Designing an antibody Fv against nucleoid-associated protein HY723_00270

Target, HY723_00270 from a Chloroflexota bacterium (possibly one domain of it): MGMNRDMMARLQQMQERALKAQADLAEQVVEGTAGGGAVAIAITGGLAVKWLKIDAEVVDPGDVEMLEDLVTAALNEALQKVQELQTQQIAGLAGQFGLNLPR

Starting Fv: VH: EVKLLESGPGLVAPSESLSITCTISGFSVTKNRVSWIRQPPGKGLEWLGVIWTNGFTSFNSLFKSRLSITRDNSKSQVFLEMDSLQTDDTAMYYCAKTELPPGFQYWGQGTSVTVSS VL: EIVMTQSPKFMSTSIGDRVNITCKATQNVHPFLTWYQQKPGQSPQALIFLASKRFTGVPARFTGSGSGTDFTLTINNVKSEDLADYFCLQPFRTQETFGSGTKLEIK

The predicted pose of the binder on its target:
Amino acid sequence: MGMNRDMMARLQQMQERALKAQADLAEQVVEGTAGGGAVAIAITGGLAVKWLKIDAEVVDPGDVEMLEDLVTAALNEALQKVQELQTQQIAGLAGQFGLNLPR
Amino acid sequence: EVKLLESGPGLVAPSESLSITCTISGFSVTKNRVSWIRQPPGKGLEWLGVIWTNGFTSFNSLFKSRLSITRDNSKSQVFLEMDSLQTDDTAMYYCAKTELPPGFQYWGQGTSVTVSS
Amino acid sequence: EIVMTQSPKFMSTSIGDRVNITCKATQNVHPFLTWYQQKPGQSPQALIFLASKRFTGVPARFTGSGSGTDFTLTINNVKSEDLADYFCLQPFRTQETFGSGTKLEIK
């Protein structure tokens, strides 16, 4: 082993906090929107889609490209927010263990 | 009737923080998004950020490190906080209901903030 | 960020004239363009949404056109009460961005 009891206890505590942080992230929900909210999508920090809402006014069979772009923009915004949550989670864990992350 | 009313400090010294309250009636802050926009004297409009129905926020990237938007659902209030004010933060500050679509149909009257020693 | 370039910055016109104000986006915003009028000392007032649709109560002399990246607000038969600043907004993508504005004056 090469580690004493105090070091092993600290490592176990770090692992438990990291696992809880990951579980908490997976339950957090973010939203992305496009077209002033004409399309909105909710995803979790674990990348599960909770819901997608589309305003019927932007559904035009003659312009499917617009709807595709709206959905894409809304989803990319939500994914950006997941990345921000992940970064905040890493920074929080680093602070608990005495590490500093660059901004 | 949809109504938004901003209340702020008026005069703020440089390097201090700004706190503005948007008091809302006529719609639910948990079912509608609220945006903050400012207008420096004689200049155009700058979108600052938005608070969403679930309380999540998005900010203009130029101001993101200095801004916070929060709310009190029981009082129907939305708050804008901005840190480290400088003289170029002097502006009229507005809150607005974010509409689907067309952006911002309902605006508050605005509150004037002057950053000066 | 989608940059909205508005022109002209300043325009002087006569009552009864036709005025065109343009707004150009750096990226495709489809028809998601909103026009605002701001009279001196007032909050902005919404005129046009989705590039061409008038808000309730907006006079028919205000018309909007365009899609994609190039948009125009047209004011037909200009009246004295049209003296204002005019702004475009793209609400297509966060962060939403305003044009720099056009000041309309009456000769």

The site centred on the target's Gly35–Gly37 loop. Around it lay a strand bearing Val29 to Thr33, a stretch from Trp51 to Val58, and a helix mixing nonpolar Met66, Leu70 and Ala73 with charged Asp69, Glu77, Lys81 and Glu84.

Binder residues are labelled HC (heavy chain) or LC (light chain) and numbered sequentially along each chain; unlabelled residues are the target's. All structures and outcomes here were computed, and none was measured experimentally.

1. The first mutant was HC Leu100→Ser/HC Pro101→Ala. The leucine had rested against Gly37 and Ala38, while the proline grazed Glu57. Compared with the starting design, the pair produced far looser predicted binding. No reliable bound structure emerged to show why.

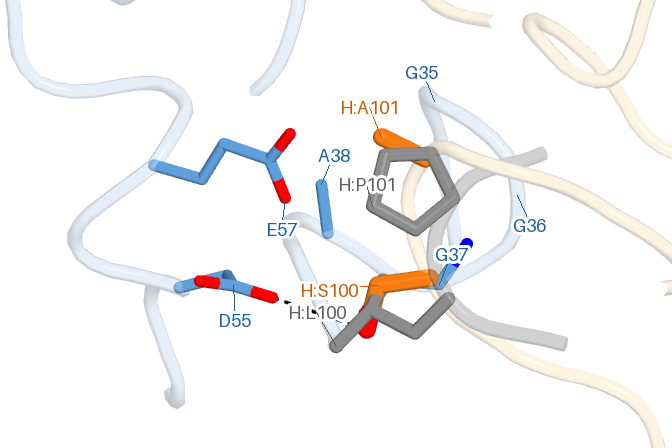
HC Leu100→Ser/HC Pro101→Ala near Gly37, Ala38 and Glu57, with old side chains gray, new ones orange and target residues blue. These views use one predicted model apiece and draw its polar contacts as dashes; the text follows the consensus of the predictions, so the two can differ.

2. HC Leu100→Ser was then made alone, shortening the side chain that met Gly37 and Ala38. What it produced was weaker predicted binding. The serine's contacts could not be placed with confidence, but in this setting the leucine's nonpolar packing probably mattered.

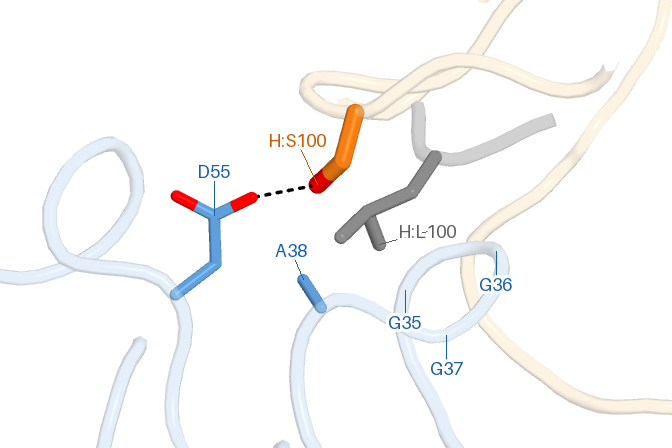
HC Leu100→Ser beside target Gly35 to Ala38 and Asp55.

3. HC Arg33→His/LC Pro91→Ile replaced an arginine that brushed Thr33, Gly36 and Gly37, and a proline whose backbone hydrogen-bonded to that of Gly36. This mutant was predicted to bind better and became the running best. The histidine only skimmed the loop, but LC Ile91 bonded to the backbones of both Gly35 and Gly36. HC Trp52 settled onto Gly36 and Gly37, HC Leu100 left Gly37, and LC Phe92 reached Ala73. Unlike proline, isoleucine has a backbone NH, which may suit an exposed glycine loop, although neither swap was tested alone.

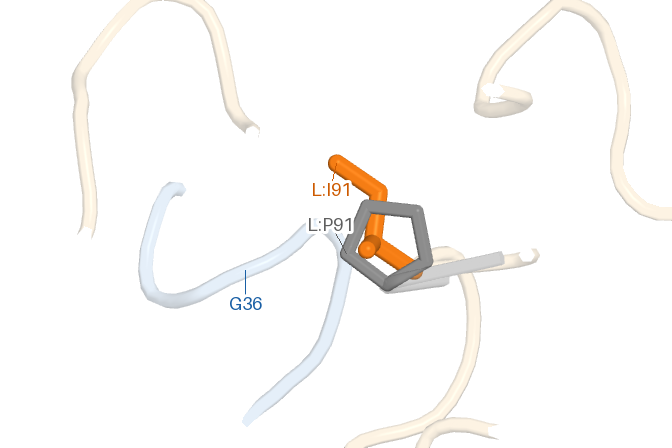
LC Pro91→Ile beside target Gly36.

4. HC Leu100→Ile/LC Ile91→Leu altered, respectively, a light contact with Gly36, Ala38 and Asp55 and the backbone partner of Gly35 and Gly36. Predicted affinity stayed about level with the running best, which was retained. HC Ile100 lay against Asp55, and LC Leu91 kept the hydrogen bonds, presumably because they did not involve its side chain.

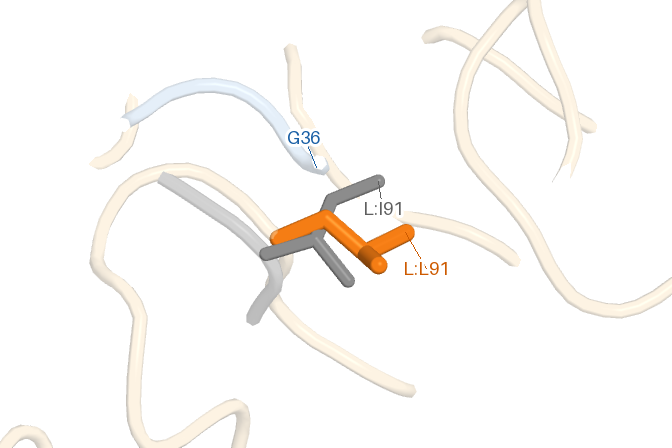
LC Ile91→Leu beside target Gly36.

5. HC Ser58→Thr/LC Phe92→Trp replaced a serine hydrogen-bonded to Lys81 and a phenylalanine that covered Asp69, Leu70 and Ala73 while its backbone bonded to Gly35. In modelled binding, this was a large step backward. The complex could not be placed reliably. Tryptophan may have been too bulky for the helix face, though the threonine could also have contributed.

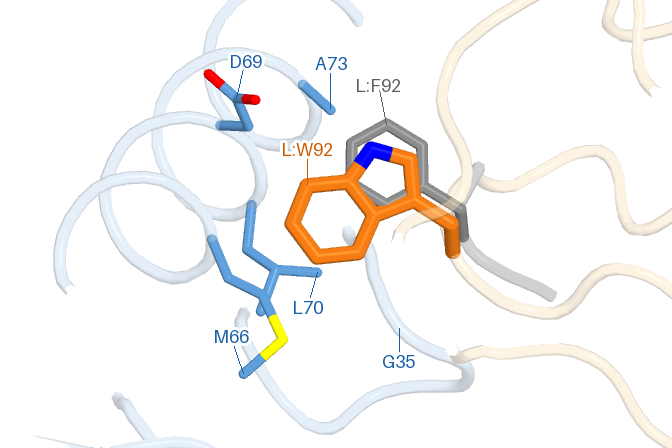
LC Phe92→Trp, laid onto the earlier design's pose, near target Gly35, Asp69, Leu70 and Ala73.

6. HC Thr57→Asp/LC Phe92→Leu changed a threonine that scarcely reached Lys81 and removed the same ring from the helix. Given these swaps, the binder was expected to bind far worse. Again no trustworthy structure resulted. Both mutants lacking LC Phe92 had fared badly, suggesting a close fit for its ring, but each carried another swap.

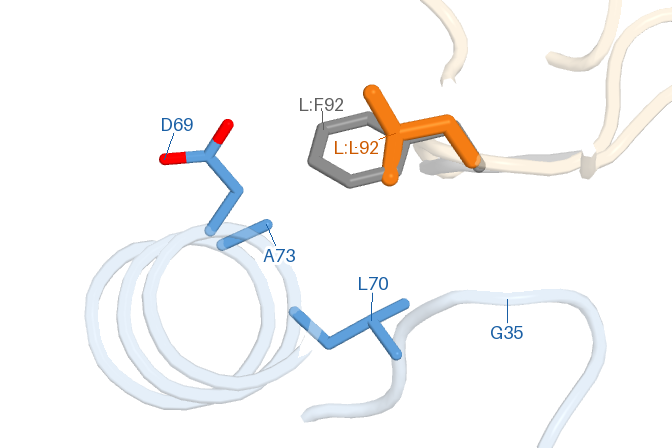
LC Phe92→Leu near target Gly35, Asp69, Leu70 and Ala73.

7. HC Ser58→Asp put a negative charge where serine had hydrogen-bonded to Lys81. It produced tighter predicted binding than the running best and was carried forward. The aspartate formed a salt bridge with Lys81, which apparently outweighed both the nearby like charge of Glu77 and the loss of LC Thr94's packing against that glutamate.

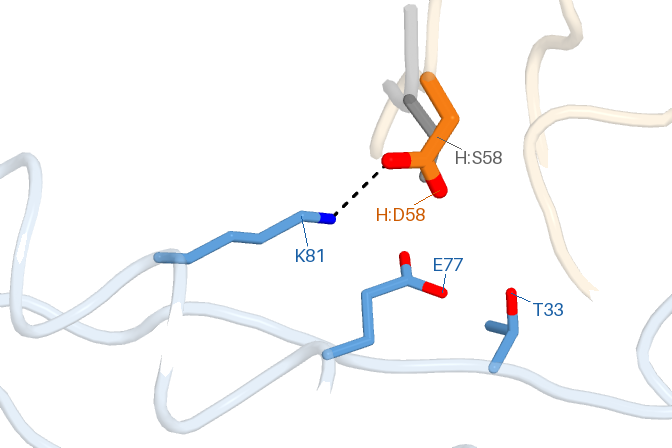
HC Ser58→Asp among target Thr33, Glu77 and Lys81.

8. HC Pro102→Gly/LC Ile91→Phe replaced a proline resting on Gly35 and the isoleucine bonded to Gly35 and Gly36. What resulted was essentially unaltered predicted binding, and the running best stood. The glycine made no lasting contact, but LC Phe91 kept the backbone bonds and covered Gly35, while HC Leu100 met Gly36. Gains and losses on the loop may have cancelled.

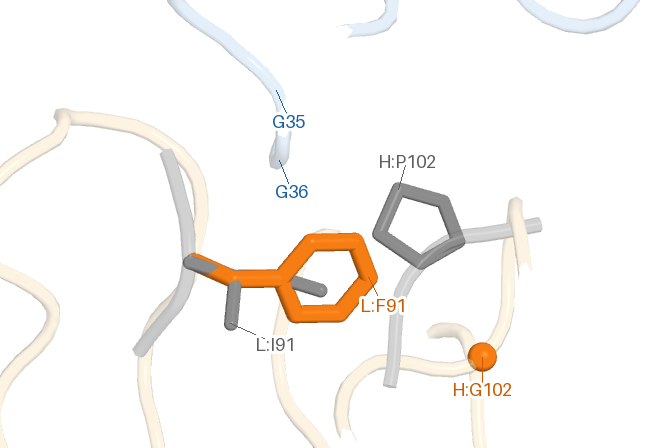
HC Pro102→Gly/LC Ile91→Phe beside target Gly35 and Gly36.

9. LC Phe32→Leu trimmed a side chain that spanned Gly35, Val58, Met66 and Leu70. The mutant showed no real gain or loss in computed binding and was set aside. Leucine held only Met66 and Leu70, while LC His30 picked up Glu65. The nonpolar helix contacts were perhaps the ones that counted.

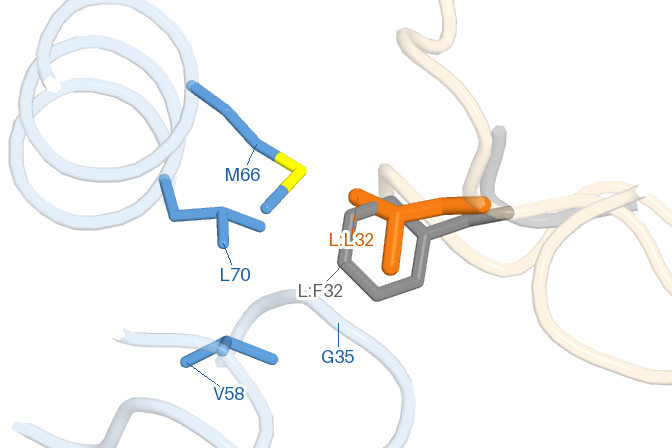
LC Phe32→Leu among target Gly35, Val58, Met66 and Leu70.

10. HC Leu100→Ile/LC Asn28→Tyr changed a leucine now lying against Ala38 and Asp55 and an asparagine at the fringe of Asp69. Predicted affinity sank below the running best. The isoleucine added Gly37 and the tyrosine stayed marginal, but HC Lys64 lost its salt bridge to Glu84, HC Pro102 left Gly35, and LC His30 left Met66. These scattered losses suggested a shift in seating that could not be assigned to either swap.

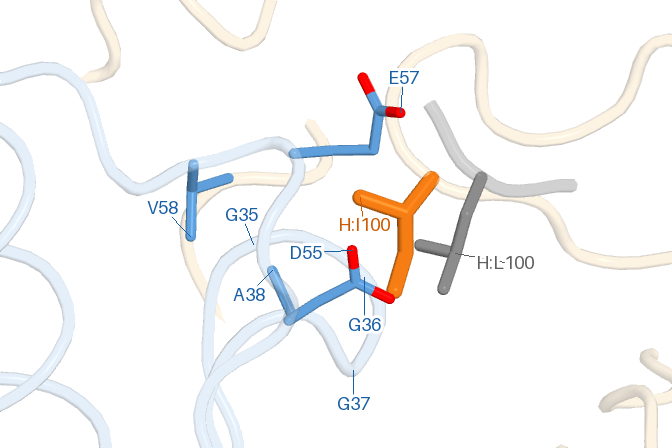
HC Leu100→Ile near target Gly37, Ala38 and Asp55.

11. HC Phe56→Gly/HC Pro102→Lys removed a ring lying along Val29, Val30 and Glu31, together with the proline on Gly35. In predicted binding, this was a major setback. Neither new residue held on to the target, though HC Leu100 gained Gly36. Since the proline had been dispensable in mutant 8, the missing ring was the likelier cause, but harm from the lysine was not excluded.

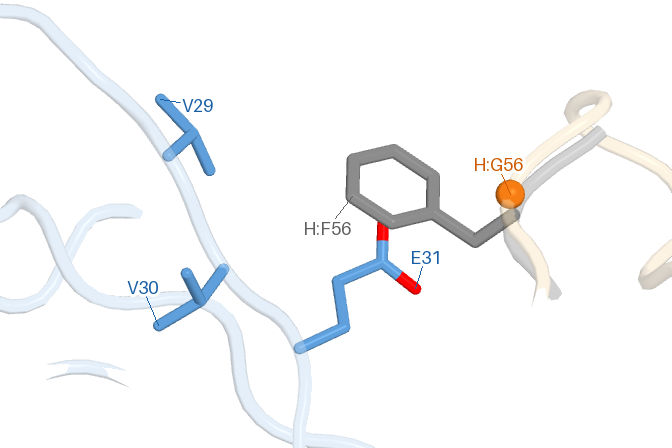
HC Phe56→Gly beside target Val29, Val30 and Glu31.

12. HC Asp58→Ser/LC Thr94→Ser replaced the salt-bridge partner of Lys81 and a threonine hydrogen-bonded to Thr33. With these swaps, the binder was expected to bind much worse. The serines hydrogen-bonded to Lys81 and Glu77, respectively. HC Trp52 traded Gly36 and Gly37 for Lys81, and HC Asn54 lost its bond to Glu31. Giving up the salt bridge probably explained part of the decline, and the looser hold on the loop may have added to it.

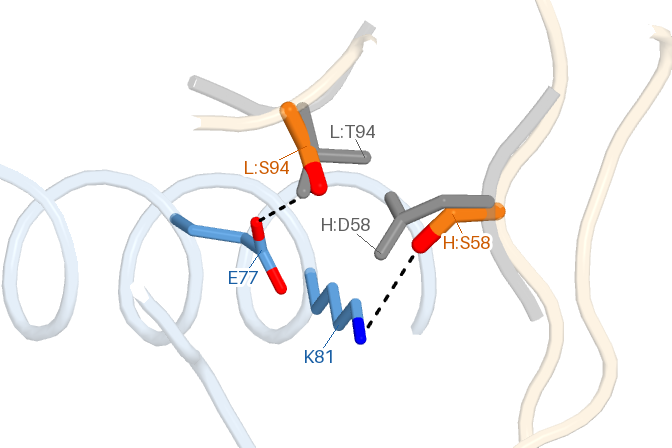
HC Asp58→Ser/LC Thr94→Ser near target Glu77 and Lys81, with the old binder laid onto the new pose.

13. HC Asn54→Lys/HC Leu100→Ser changed the asparagine bonded to Glu31 and the leucine against Ala38 and Asp55. The pair produced tighter predicted binding and became the running best. The lysine lay against Trp51, the serine hydrogen-bonded to Asp55, and HC Pro102 left Gly35. The same serine had hurt in mutant 2, so either the intervening swaps had positioned it to use Asp55, or the lysine more than covered its cost.

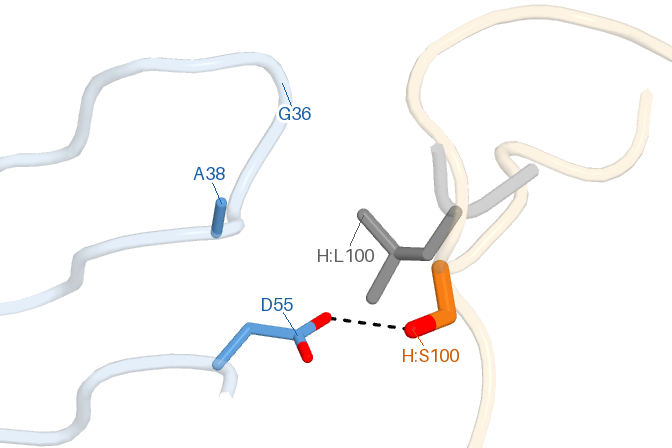
HC Leu100→Ser near target Gly36, Ala38 and Asp55.

14. HC Lys54→Thr shortened the side chain on Trp51 and removed its charge. What it produced was much the same modelled binding, so the lysine stayed. Threonine still touched Trp51 and hydrogen-bonded to Glu31, while HC Phe56 exchanged Val29 for Lys81 and HC Ser100 bonded to the Gly35 backbone. A positive charge thus seemed unnecessary here.

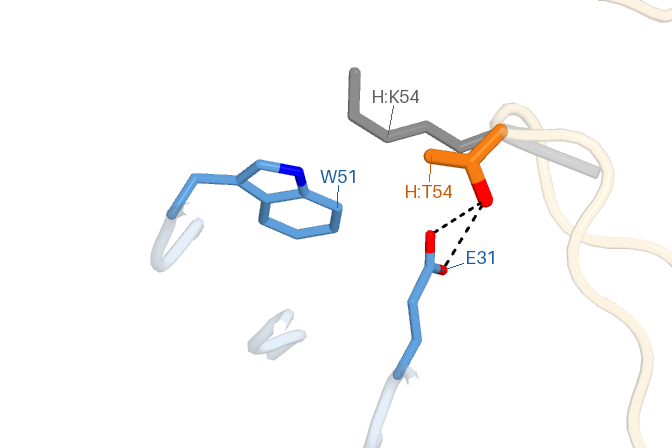
HC Lys54→Thr beside target Glu31 and Trp51.

15. LC Phe32→Leu/LC Ile91→Leu revisited the ring spanning Gly35, Val58, Met66 and Leu70 and the isoleucine on Gly35 and Gly36. The mutant was predicted to bind about equally well and was not adopted. The contacts with Met66 and Leu70 and the backbone bonds survived, which probably explained the tolerance. LC His30 gained Glu65, while HC Lys64 lost its salt bridge.

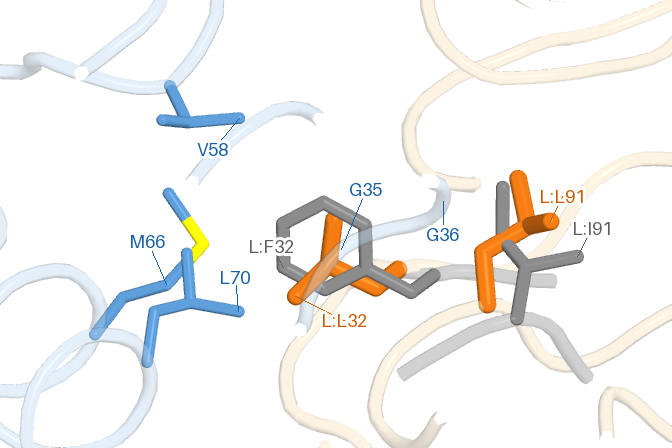
LC Phe32→Leu/LC Ile91→Leu among target Gly35, Gly36, Val58, Met66 and Leu70.

16. HC Lys54→Asp/HC Pro102→Gly reversed the charge on the residue touching Trp51 and replaced a proline that no longer had a stable contact. Predicted affinity stayed roughly level, leaving the running best unchanged. The aspartate left Trp51 and sat near the like-charged Glu31, the glycine remained free, and HC Phe56 lost Val29. HC Ser100 gained a bond to the Gly35 backbone, but the contacts did not clearly explain why there was no penalty.

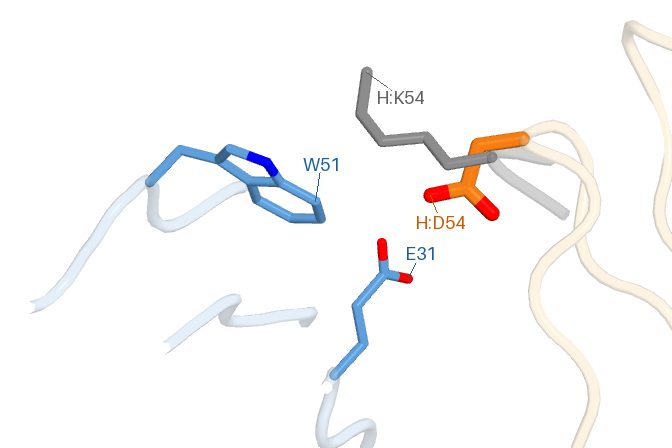
HC Lys54→Asp beside target Glu31 and Trp51.

The best design overall was mutant 13, carrying HC Arg33→His/HC Asn54→Lys/HC Ser58→Asp/HC Leu100→Ser/LC Pro91→Ile. It was predicted to bind far better than the start, with moderate confidence in the modelled interface.

Final Fv: VH: EVKLLESGPGLVAPSESLSITCTISGFSVTKNHVSWIRQPPGKGLEWLGVIWTKGFTDFNSLFKSRLSITRDNSKSQVFLEMDSLQTDDTAMYYCAKTESPPGFQYWGQGTSVTVSS VL: EIVMTQSPKFMSTSIGDRVNITCKATQNVHPFLTWYQQKPGQSPQALIFLASKRFTGVPARFTGSGSGTDFTLTINNVKSEDLADYFCLQIFRTQETFGSGTKLEIK

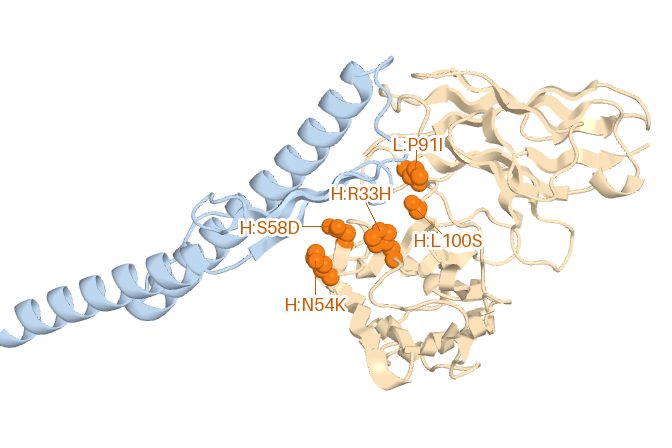
The final complex, with the target pale blue, the binder pale orange and side chains that differ from the start as orange spheres.

The predictions favored a binder that gripped the glycine loop through the backbones of LC positions 91 and 92, with HC Trp52 alongside. Isoleucine, leucine and phenylalanine all served at LC 91. On either flank they favored nonpolar cover: HC Phe56 on the Val29–Glu31 strand, LC Phe92 on the helix, and phenylalanine or leucine at LC 32 over Met66 and Leu70. The clearest single preference was aspartate at HC 58, opposite Lys81. HC 54 accepted varied polar side chains, whereas serine at HC 100 was favored only in company with other swaps, where it reached Asp55. The predictions argued against giving up HC Asp58, and against replacing HC Phe56, HC Pro101, LC Phe92 or LC Thr94, although the evidence for those four came only from paired swaps.